# Nanobody mutations against the Chromatiaceae UPF0250 protein Thi970DRAFT_03327

Target sequence: MTEAHGTVSVDPHASDAPESGETLLEFPSQFPIKAMGLAEQDIATLVLEILARHTDGVAPEQVRHRPSTNGKWLSVTVVFEAQSKAQLDAIYRELTAHEAIVYAL

Starting nanobody: QVQLVESGGGLVQAGGSLRLSCAASGSTLPIIAMGWYRQAPGKQRELVAAINFLGFITYADSVKGRFTLSRDNAKNTVYLQMNSLKPEDTAVYYCNVFLLEDYWGQGTQVTVSS

The predicted pose of the binder on its target:
């Protein structure tokens, strides 16, 4: 659901969640998701599995990898066609709940 | 092309406070995430705090309860309020903006003396 009007989202102490009630994106749109974790955890496969539960699938070629200088960490970015804010919310909730994902943006 | 203007770093005594600011301009696309990373000498760049377009905020465990990230959407600006600073917070702090790719500020030095 997309709504163009504001809420109490400008409160810096609690505002981070209220801003999520308003989206600046039109759907469908090409949307990049970035996640980071330990390289040994194969987080690219994990991110693809999560996306497959919420999309028509994402090809491995849509995944960009950026290992850290020492190779311990891996940042993956997946660009896919997002269909709605609700879809994105569900994907982010799953990513942030997974212990192998240090963060997702 | 996105341009980032950072400000607010400096030298401060342990226990003190600093506020970092980063304003983004030149983007014609919605910003997906904004935040701050830091890099101390000899260490890897690490996330400090970031907020995404859904309003999800992530903090590094080492700064939770001491640092507060906020965003002014009208100005495409993020602020990092850093309280109870410790010598281990000494680093170059980089603003980061994520659209289709990462964009980085020039970095601002924060030095916390014991």
């Amino acid at each position: 659901m997309t709504e163009a009007h504001g809420t109490v989202s400008v409160d810096p102490h609690a505002s981070d969640a209220p801003e999520s009630g308003e989206t600046l994106l039109e759907f469908p749109s090409q949307f990049p998701i970035k996640a980071m974790g330990l390289a040994e955890q194969d987080i690219a496969t994990l991110v693809l599995e999560i996306l497959a539960r919420h999309t028509d699938g994402v090809a491995p070629e849509q995944v960009r990898h950026r290992p850290s200088t020492n190779g311990k960490w891996l940042s993956v970015t997946v660009v896919f066609e997002a269909q709605s804010k609700a879809q994105l919310d569900a994907i982010y909730r799953e990513l942030t709940a997974h212990e192998a994902i240090v963060y997702a943006l | 092309q996105v341009q980032l203007v950072e400000s607010g770093g400096g030298l401060v005594q342990a226990g003190g406070s600093l506020r970092l600011s980063c304003a983004a301009s030149g983007s014609t696309l919605p910003i997906i995430a904004m935040g701050w990373y830091r890099q101390a000498p000899g260490k890897q760049r690490e996330l400090v705090a970031a907020i995404n377009f859904l309003g999800f905020i992530t903090y590094a465990d080492s700064v939770k309860g001491r640092f507060t990230l906020s965003r002014d959407n009208a100005k495409n600006t993020v602020y990092l309020q850093m309280n109870s600073l410790k010598p281990e917070d000494t680093a170059v702090y980089y603003c980061n903006v994520f659209l289709l790719e990462d964009y980085w500020g020039q970095g601002t030095q924060v030095t916390v003396s014991s």

At the outset, the binder's CDR1 rests on target Leu25, Phe31 and Pro32. CDR2 covers a target helix bearing Lys85, Leu88 and Tyr92, along with strand residues Tyr103 and Leu105, while CDR3 meets target Pro32, Lys34 and Arg64. Numbering is sequential along each chain, not by an antibody scheme.

All structures and binding outcomes here are computed, not measured. Each mutant is made from and compared with the reference, the best design so far.

## CDR2 and the target helix

Do N52I, L54N and F98D together improve binding, or are they a liability?

Result: They are a large predicted liability. In the reference, binder Asn52 grazes target Tyr92, Leu54 lies against target Lys85 and Tyr92, and Phe98 covers target Pro32 and Lys34. The mutant cannot be placed reliably. Making hydrophobic contacts polar may be costly, but no single mutation can be blamed.

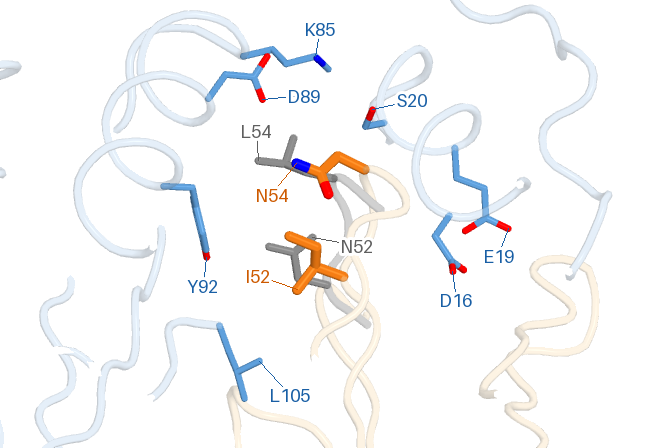
L54N and N52I laid onto the reference pose near target Lys85, Asp89 and Tyr92, with old side chains gray, new ones orange and target residues blue. Dashes in these pictures mark polar contacts in a single prediction; the text counts only contacts that most of the models share.

How does L54I rate as a modification?

Result: Beneficial, by prediction, and it becomes the reference. Binder residue 54 keeps target Tyr92 and trades Lys85 for Asp89. The pose shifts, and binder Asn52 now packs against target Tyr92 and Leu105 and hydrogen-bonds to the Ala104 backbone. Isoleucine's branch near the backbone may help seat the loop.

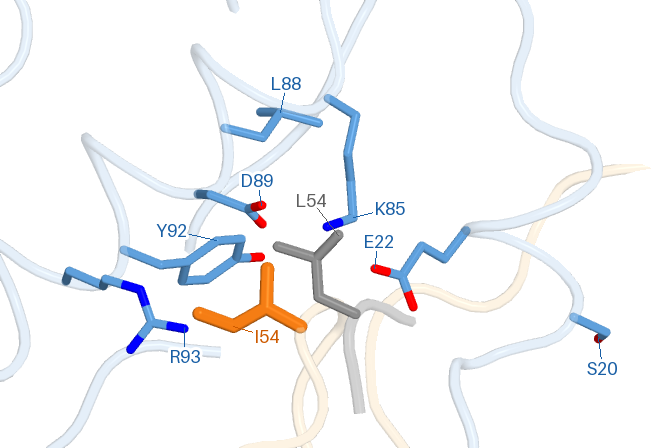
L54I beside target Lys85, Leu88, Asp89 and Tyr92.

What do I32F, I54A and T58G do to binding?

Result: They severely impair predicted binding. Binder Ile32 ordinarily touches target Phe31 and Pro32, Ile54 the helix, and Thr58 target Val8 and Tyr103. No dependable pose emerges, so crowding at 32 and lost packing at 54 and 58 are only possible causes.

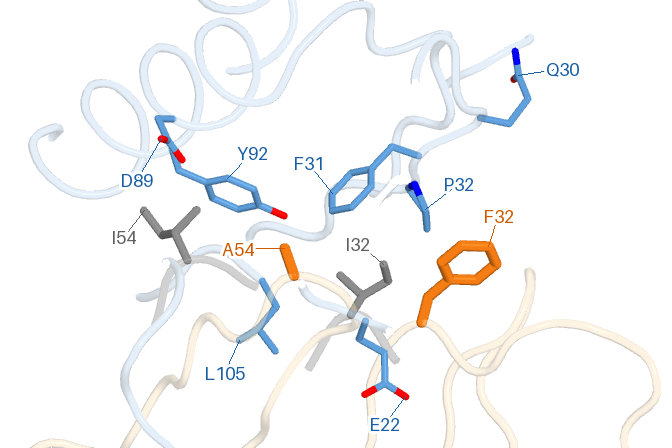
I32F and I54A with target Phe31, Pro32, Asp89 and Tyr92.

Are N52W, I54E and T58S an improvement or a liability?

Result: A serious predicted liability, with no trustworthy pose. Tryptophan may not fit where binder Asn52 reaches the target backbone, glutamate would bring a like charge near target Asp89, and serine lacks threonine's methyl group for packing. These effects cannot be separated.

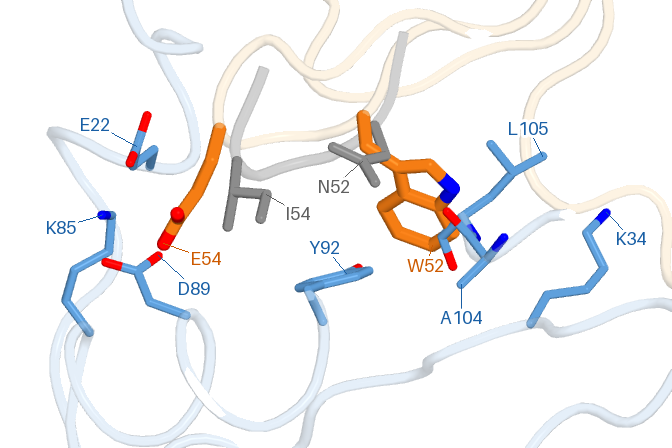
N52W and I54E laid onto the reference pose near target Asp89, Tyr92, Ala104 and Leu105.

How should F56M be rated?

Result: Beneficial in the prediction, and it is carried forward. Binder Phe56 touches target Val10 and Thr96, whereas methionine keeps only Thr96. A flexible chain may settle more easily here, but the contacts do not explain the gain.

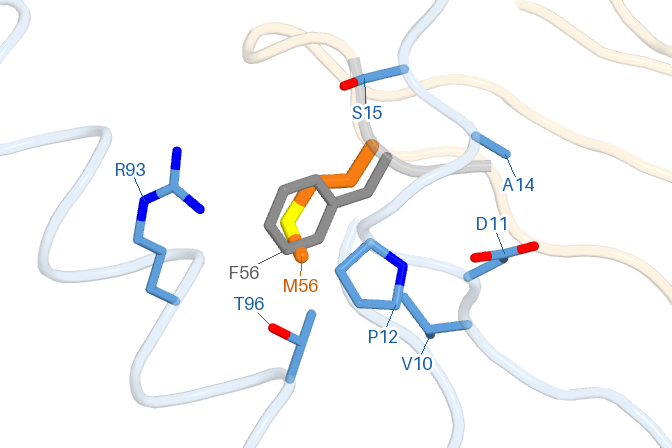
F56M near target Val10, Arg93 and Thr96.

What effect do N52A, I57F and D102G have?

Result: They greatly impair modelled binding and leave the pose uncertain. Alanine cannot make binder Asn52's hydrogen bond to target Ala104, and glycine cannot form Asp102's salt bridge to target Lys34. Phenylalanine adds bulk where binder Ile57 only brushes target Ser9, Val10 and Asp11. Any of these could contribute.

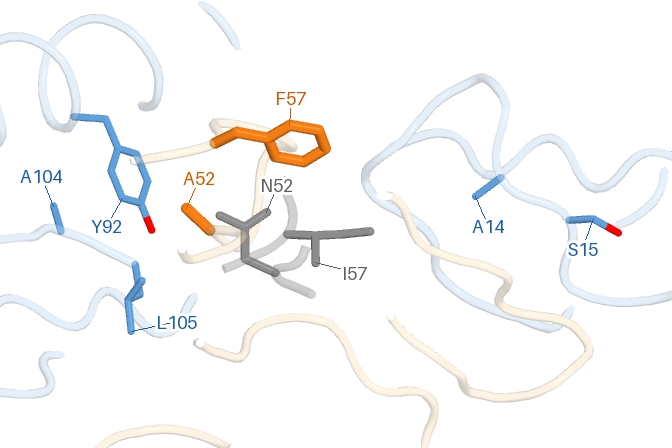
N52A and I57F with target Ala14, Ser15, Tyr92 and Ala104.

Do F53I, I54L and M56F help binding or hinder it?

Result: They are predicted to hinder it. Binder residue 53 keeps target Leu25 and Phe31 but loses Leu88 and Tyr92. Residue 54 trades target Asp89 for Leu88, and 56 moves from target Thr96 to Tyr92 and Arg93. In the shifted pose binder Asn52 loses its hydrogen bond, suggesting a less well seated loop.

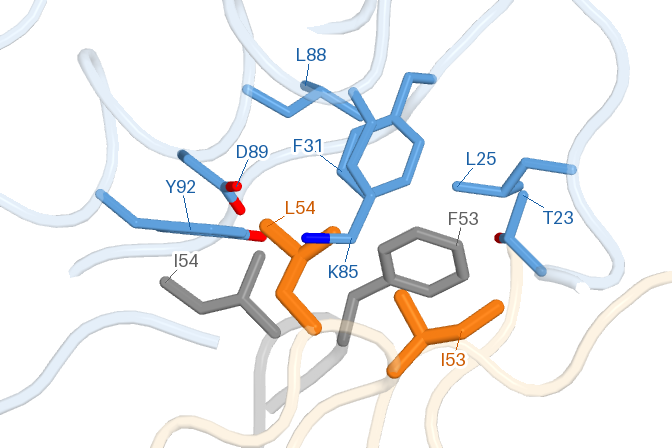
F53I and I54L among target Leu25, Phe31, Leu88 and Tyr92.

## The Phe31 patch and the CDR2 loop

How do I32V, L99S and L100F rate together?

Result: Beneficial, as computed, and all three enter the reference. Binder Phe100 keeps leucine's contact with target Pro32 and the backbone hydrogen bond to Arg64, adding Gln30, Phe31 and Val79. Binder Val32 retains isoleucine's partners, while Ser99 gives up a marginal touch on target Pro32. The pose shifts, taking binder Phe98 off target Leu105. The new ring's broader coverage is a plausible cause, though it is not tested alone.

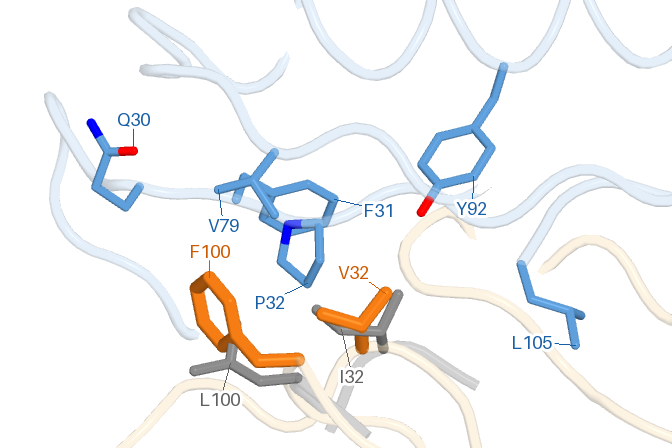
L100F and I32V with target Gln30, Phe31, Pro32 and Val79.

What does N52D do to binding?

Result: It sharply impairs predicted binding. Binder residue 52 leaves target Tyr92, Ala104 and Leu105 for a salt bridge with Lys72, and binder Phe53, Ile54 and Met56 lose helix contacts as the pose moves. Aspartate has asparagine's shape but is charged and cannot donate a side-chain hydrogen bond, so this spot probably prefers a neutral donor.

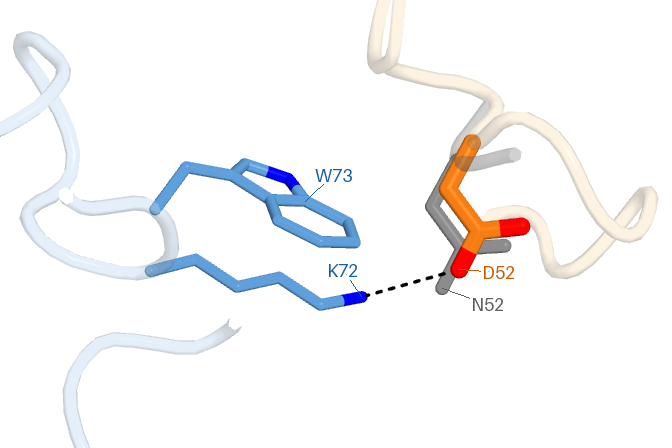
N52D near target Lys72 and Trp73, with the old binder laid onto the new pose.

Does I57V improve binding, or is it a liability?

Result: Neither; it is predicted to be neutral, and Ile57 stays. Valine still touches target Ala14 and adds a backbone hydrogen bond with Asp11, while binder Asn73 gains bonds to target Ser20 and Gly21. Extra contacts need not make a better design.

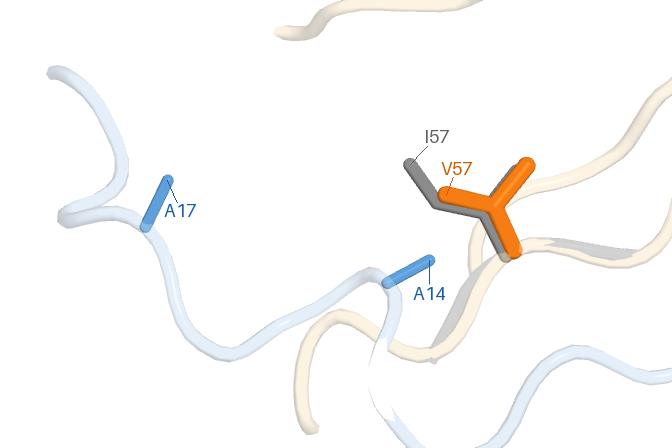
I57V beside target Ala14 and Ala17.

How does F53G rate as a modification?

Result: Harmful, by prediction. Binder Phe53 spans target Leu25, Phe31, Lys85, Leu88 and Tyr92, whereas glycine hardly reaches the target and the pose shifts. The ring probably fills a hydrophobic hollow between strand and helix, which also fits the shorter reach of Ile53 earlier.

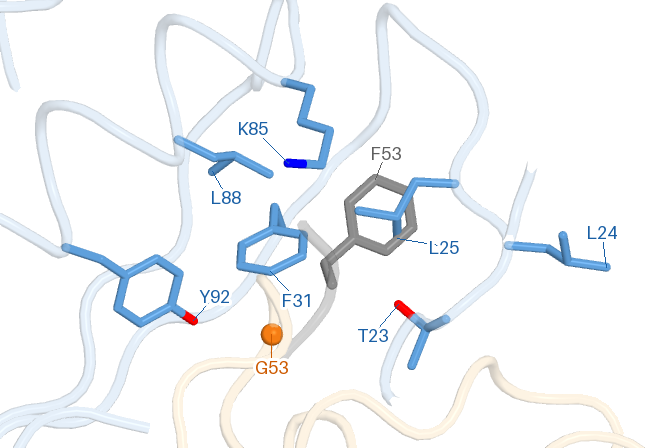
F53G among target Leu25, Phe31, Lys85, Leu88 and Tyr92.

What do I54L, T58I and F100L do to binding?

Result: They strongly impair computed binding. Binder Leu100 gives up target Gln30, Phe31 and Val79, and Leu54 loses target Asp89. Binder Ile58 keeps target Tyr103 but exchanges Val8 for Val10 and Leu105, and binder Asn52 comes off target Tyr92. Losing the ring may matter, but its share is unknown.

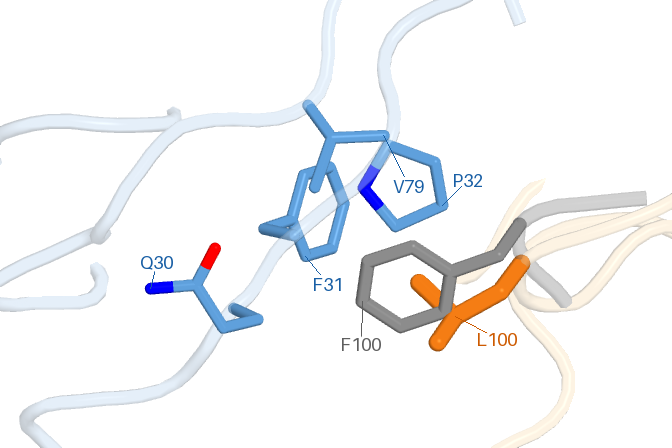
F100L against target Gln30, Phe31, Pro32 and Val79.

## Target Lys34 and the surrounding interface

Is D102Q an improvement or a liability?

Result: Neither; predicted binding is about the same, and Asp102 stays. The salt bridge to target Lys34 dwindles to a glancing contact, while binder Asp61 and Phe98 gain packing on target Val8 and Leu105, respectively. The bridge may be worth little, or those gains may offset its loss.

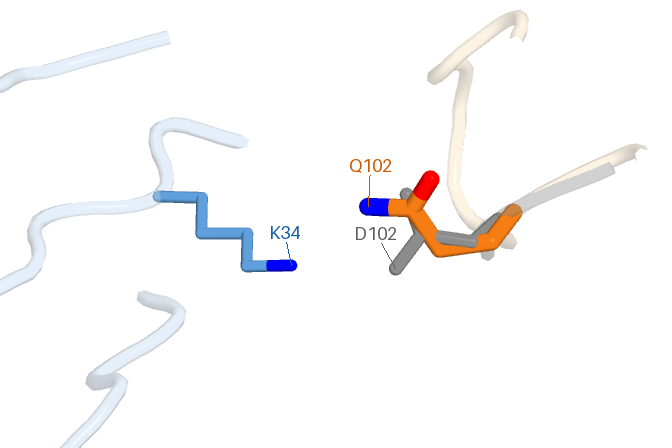
D102Q beside target Lys34.

How should M56F be rated on its own?

Result: Neutral in the prediction, so Met56 remains. The ring keeps target Thr96 and adds Arg93. Methionine's earlier advantage does not reappear, which suggests that it depends on the rest of the binder.

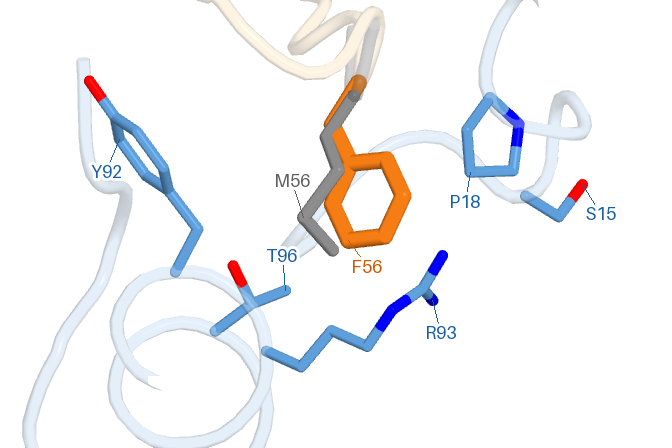
M56F near target Tyr92, Arg93 and Thr96.

What effect does Y59R have?

Result: It leaves predicted binding essentially unchanged and is not kept. The backbone hydrogen bond to target Ser9 survives, and arginine adds a salt bridge to target Asp16. Charge pairs often yield little when water competes for them, which may apply here.

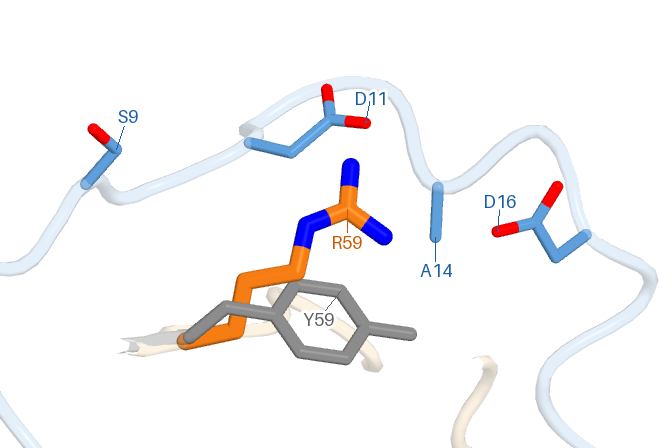
Y59R with target Ser9, Asp11 and Asp16.

Does F98Y help binding or hinder it?

Result: Neither, as modelled, and Phe98 stays. Both rings lie against target Pro32 and Lys34, so the hydroxyl seems tolerated. Elsewhere, binder Phe53 and Ile54 gain packing, while Ala50 loses target Leu105 and Phe100 loses its bond to target Arg64.

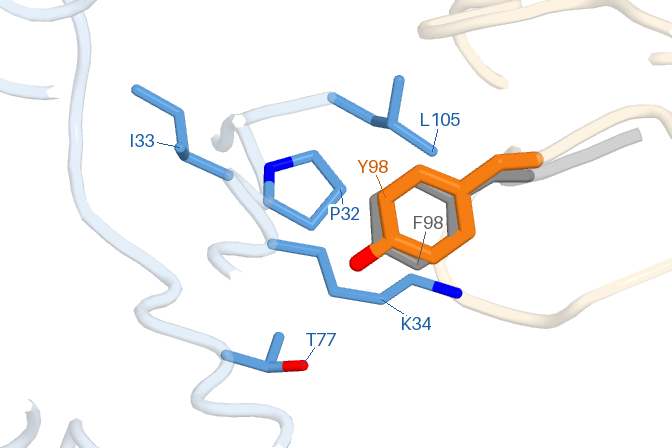
F98Y near target Pro32, Lys34 and Leu105.

How do I54F, T58I and F100L rate together?

Result: Very harmful, by prediction. Binder Phe54 adds target Lys85 and Leu88, and Ile58 keeps threonine's partners, but Leu100 again loses target Gln30, Phe31 and Val79. Binder Asn52 also loses target Tyr92 and its bond to Ala104. Both mutants carrying T58I and F100L fare far worse, casting suspicion on that pair, although each also alters position 54.

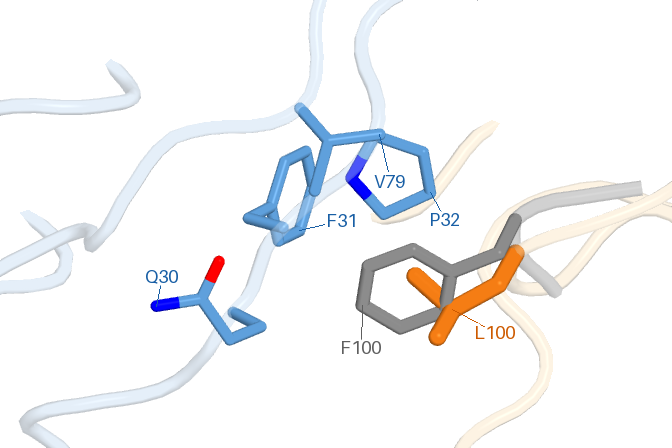
F100L with target Gln30, Phe31, Pro32 and Val79.

## The whole interface

The best design carries I32V, L54I, F56M, L99S and L100F, and its predicted binding is far better than that of the start.

Final sequence: QVQLVESGGGLVQAGGSLRLSCAASGSTLPIVAMGWYRQAPGKQRELVAAINFIGMITYADSVKGRFTLSRDNAKNTVYLQMNSLKPEDTAVYYCNVFSFEDYWGQGTQVTVSS

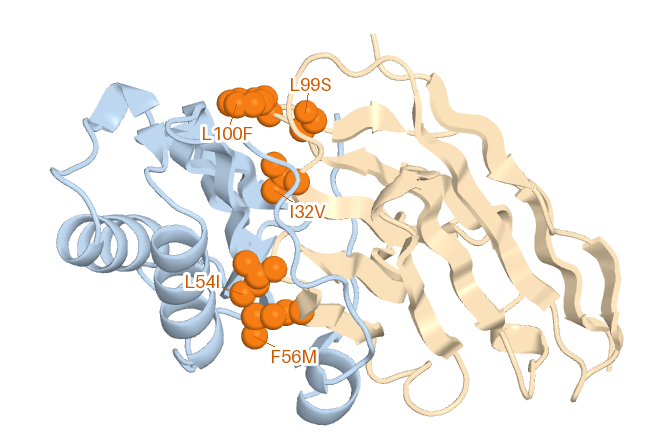
The final complex, with the target pale blue, the binder pale orange and side chains that differ from the start as orange spheres.

The predictions favor a closely seated CDR2. Binder position 52 suits a small neutral amide that bonds to the target's Ala104 backbone, 53 an aromatic ring spanning target Leu25, Phe31 and the helix, and 54 isoleucine over leucine beside target Tyr92. In CDR3 they favor phenylalanine at 100 over target Gln30, Phe31, Pro32 and Val79, although that evidence comes only from combined mutations, as does the case for keeping binder Thr58.

There is more freedom at binder positions 56, 57, 59, 98 and 102, each of which accepts an alternative with little predicted change. The changes to avoid are a negative charge at 52, removal of the ring at 53, and combinations that shrink residue 100 or pull binder Asn52 away from target Tyr92 and Ala104.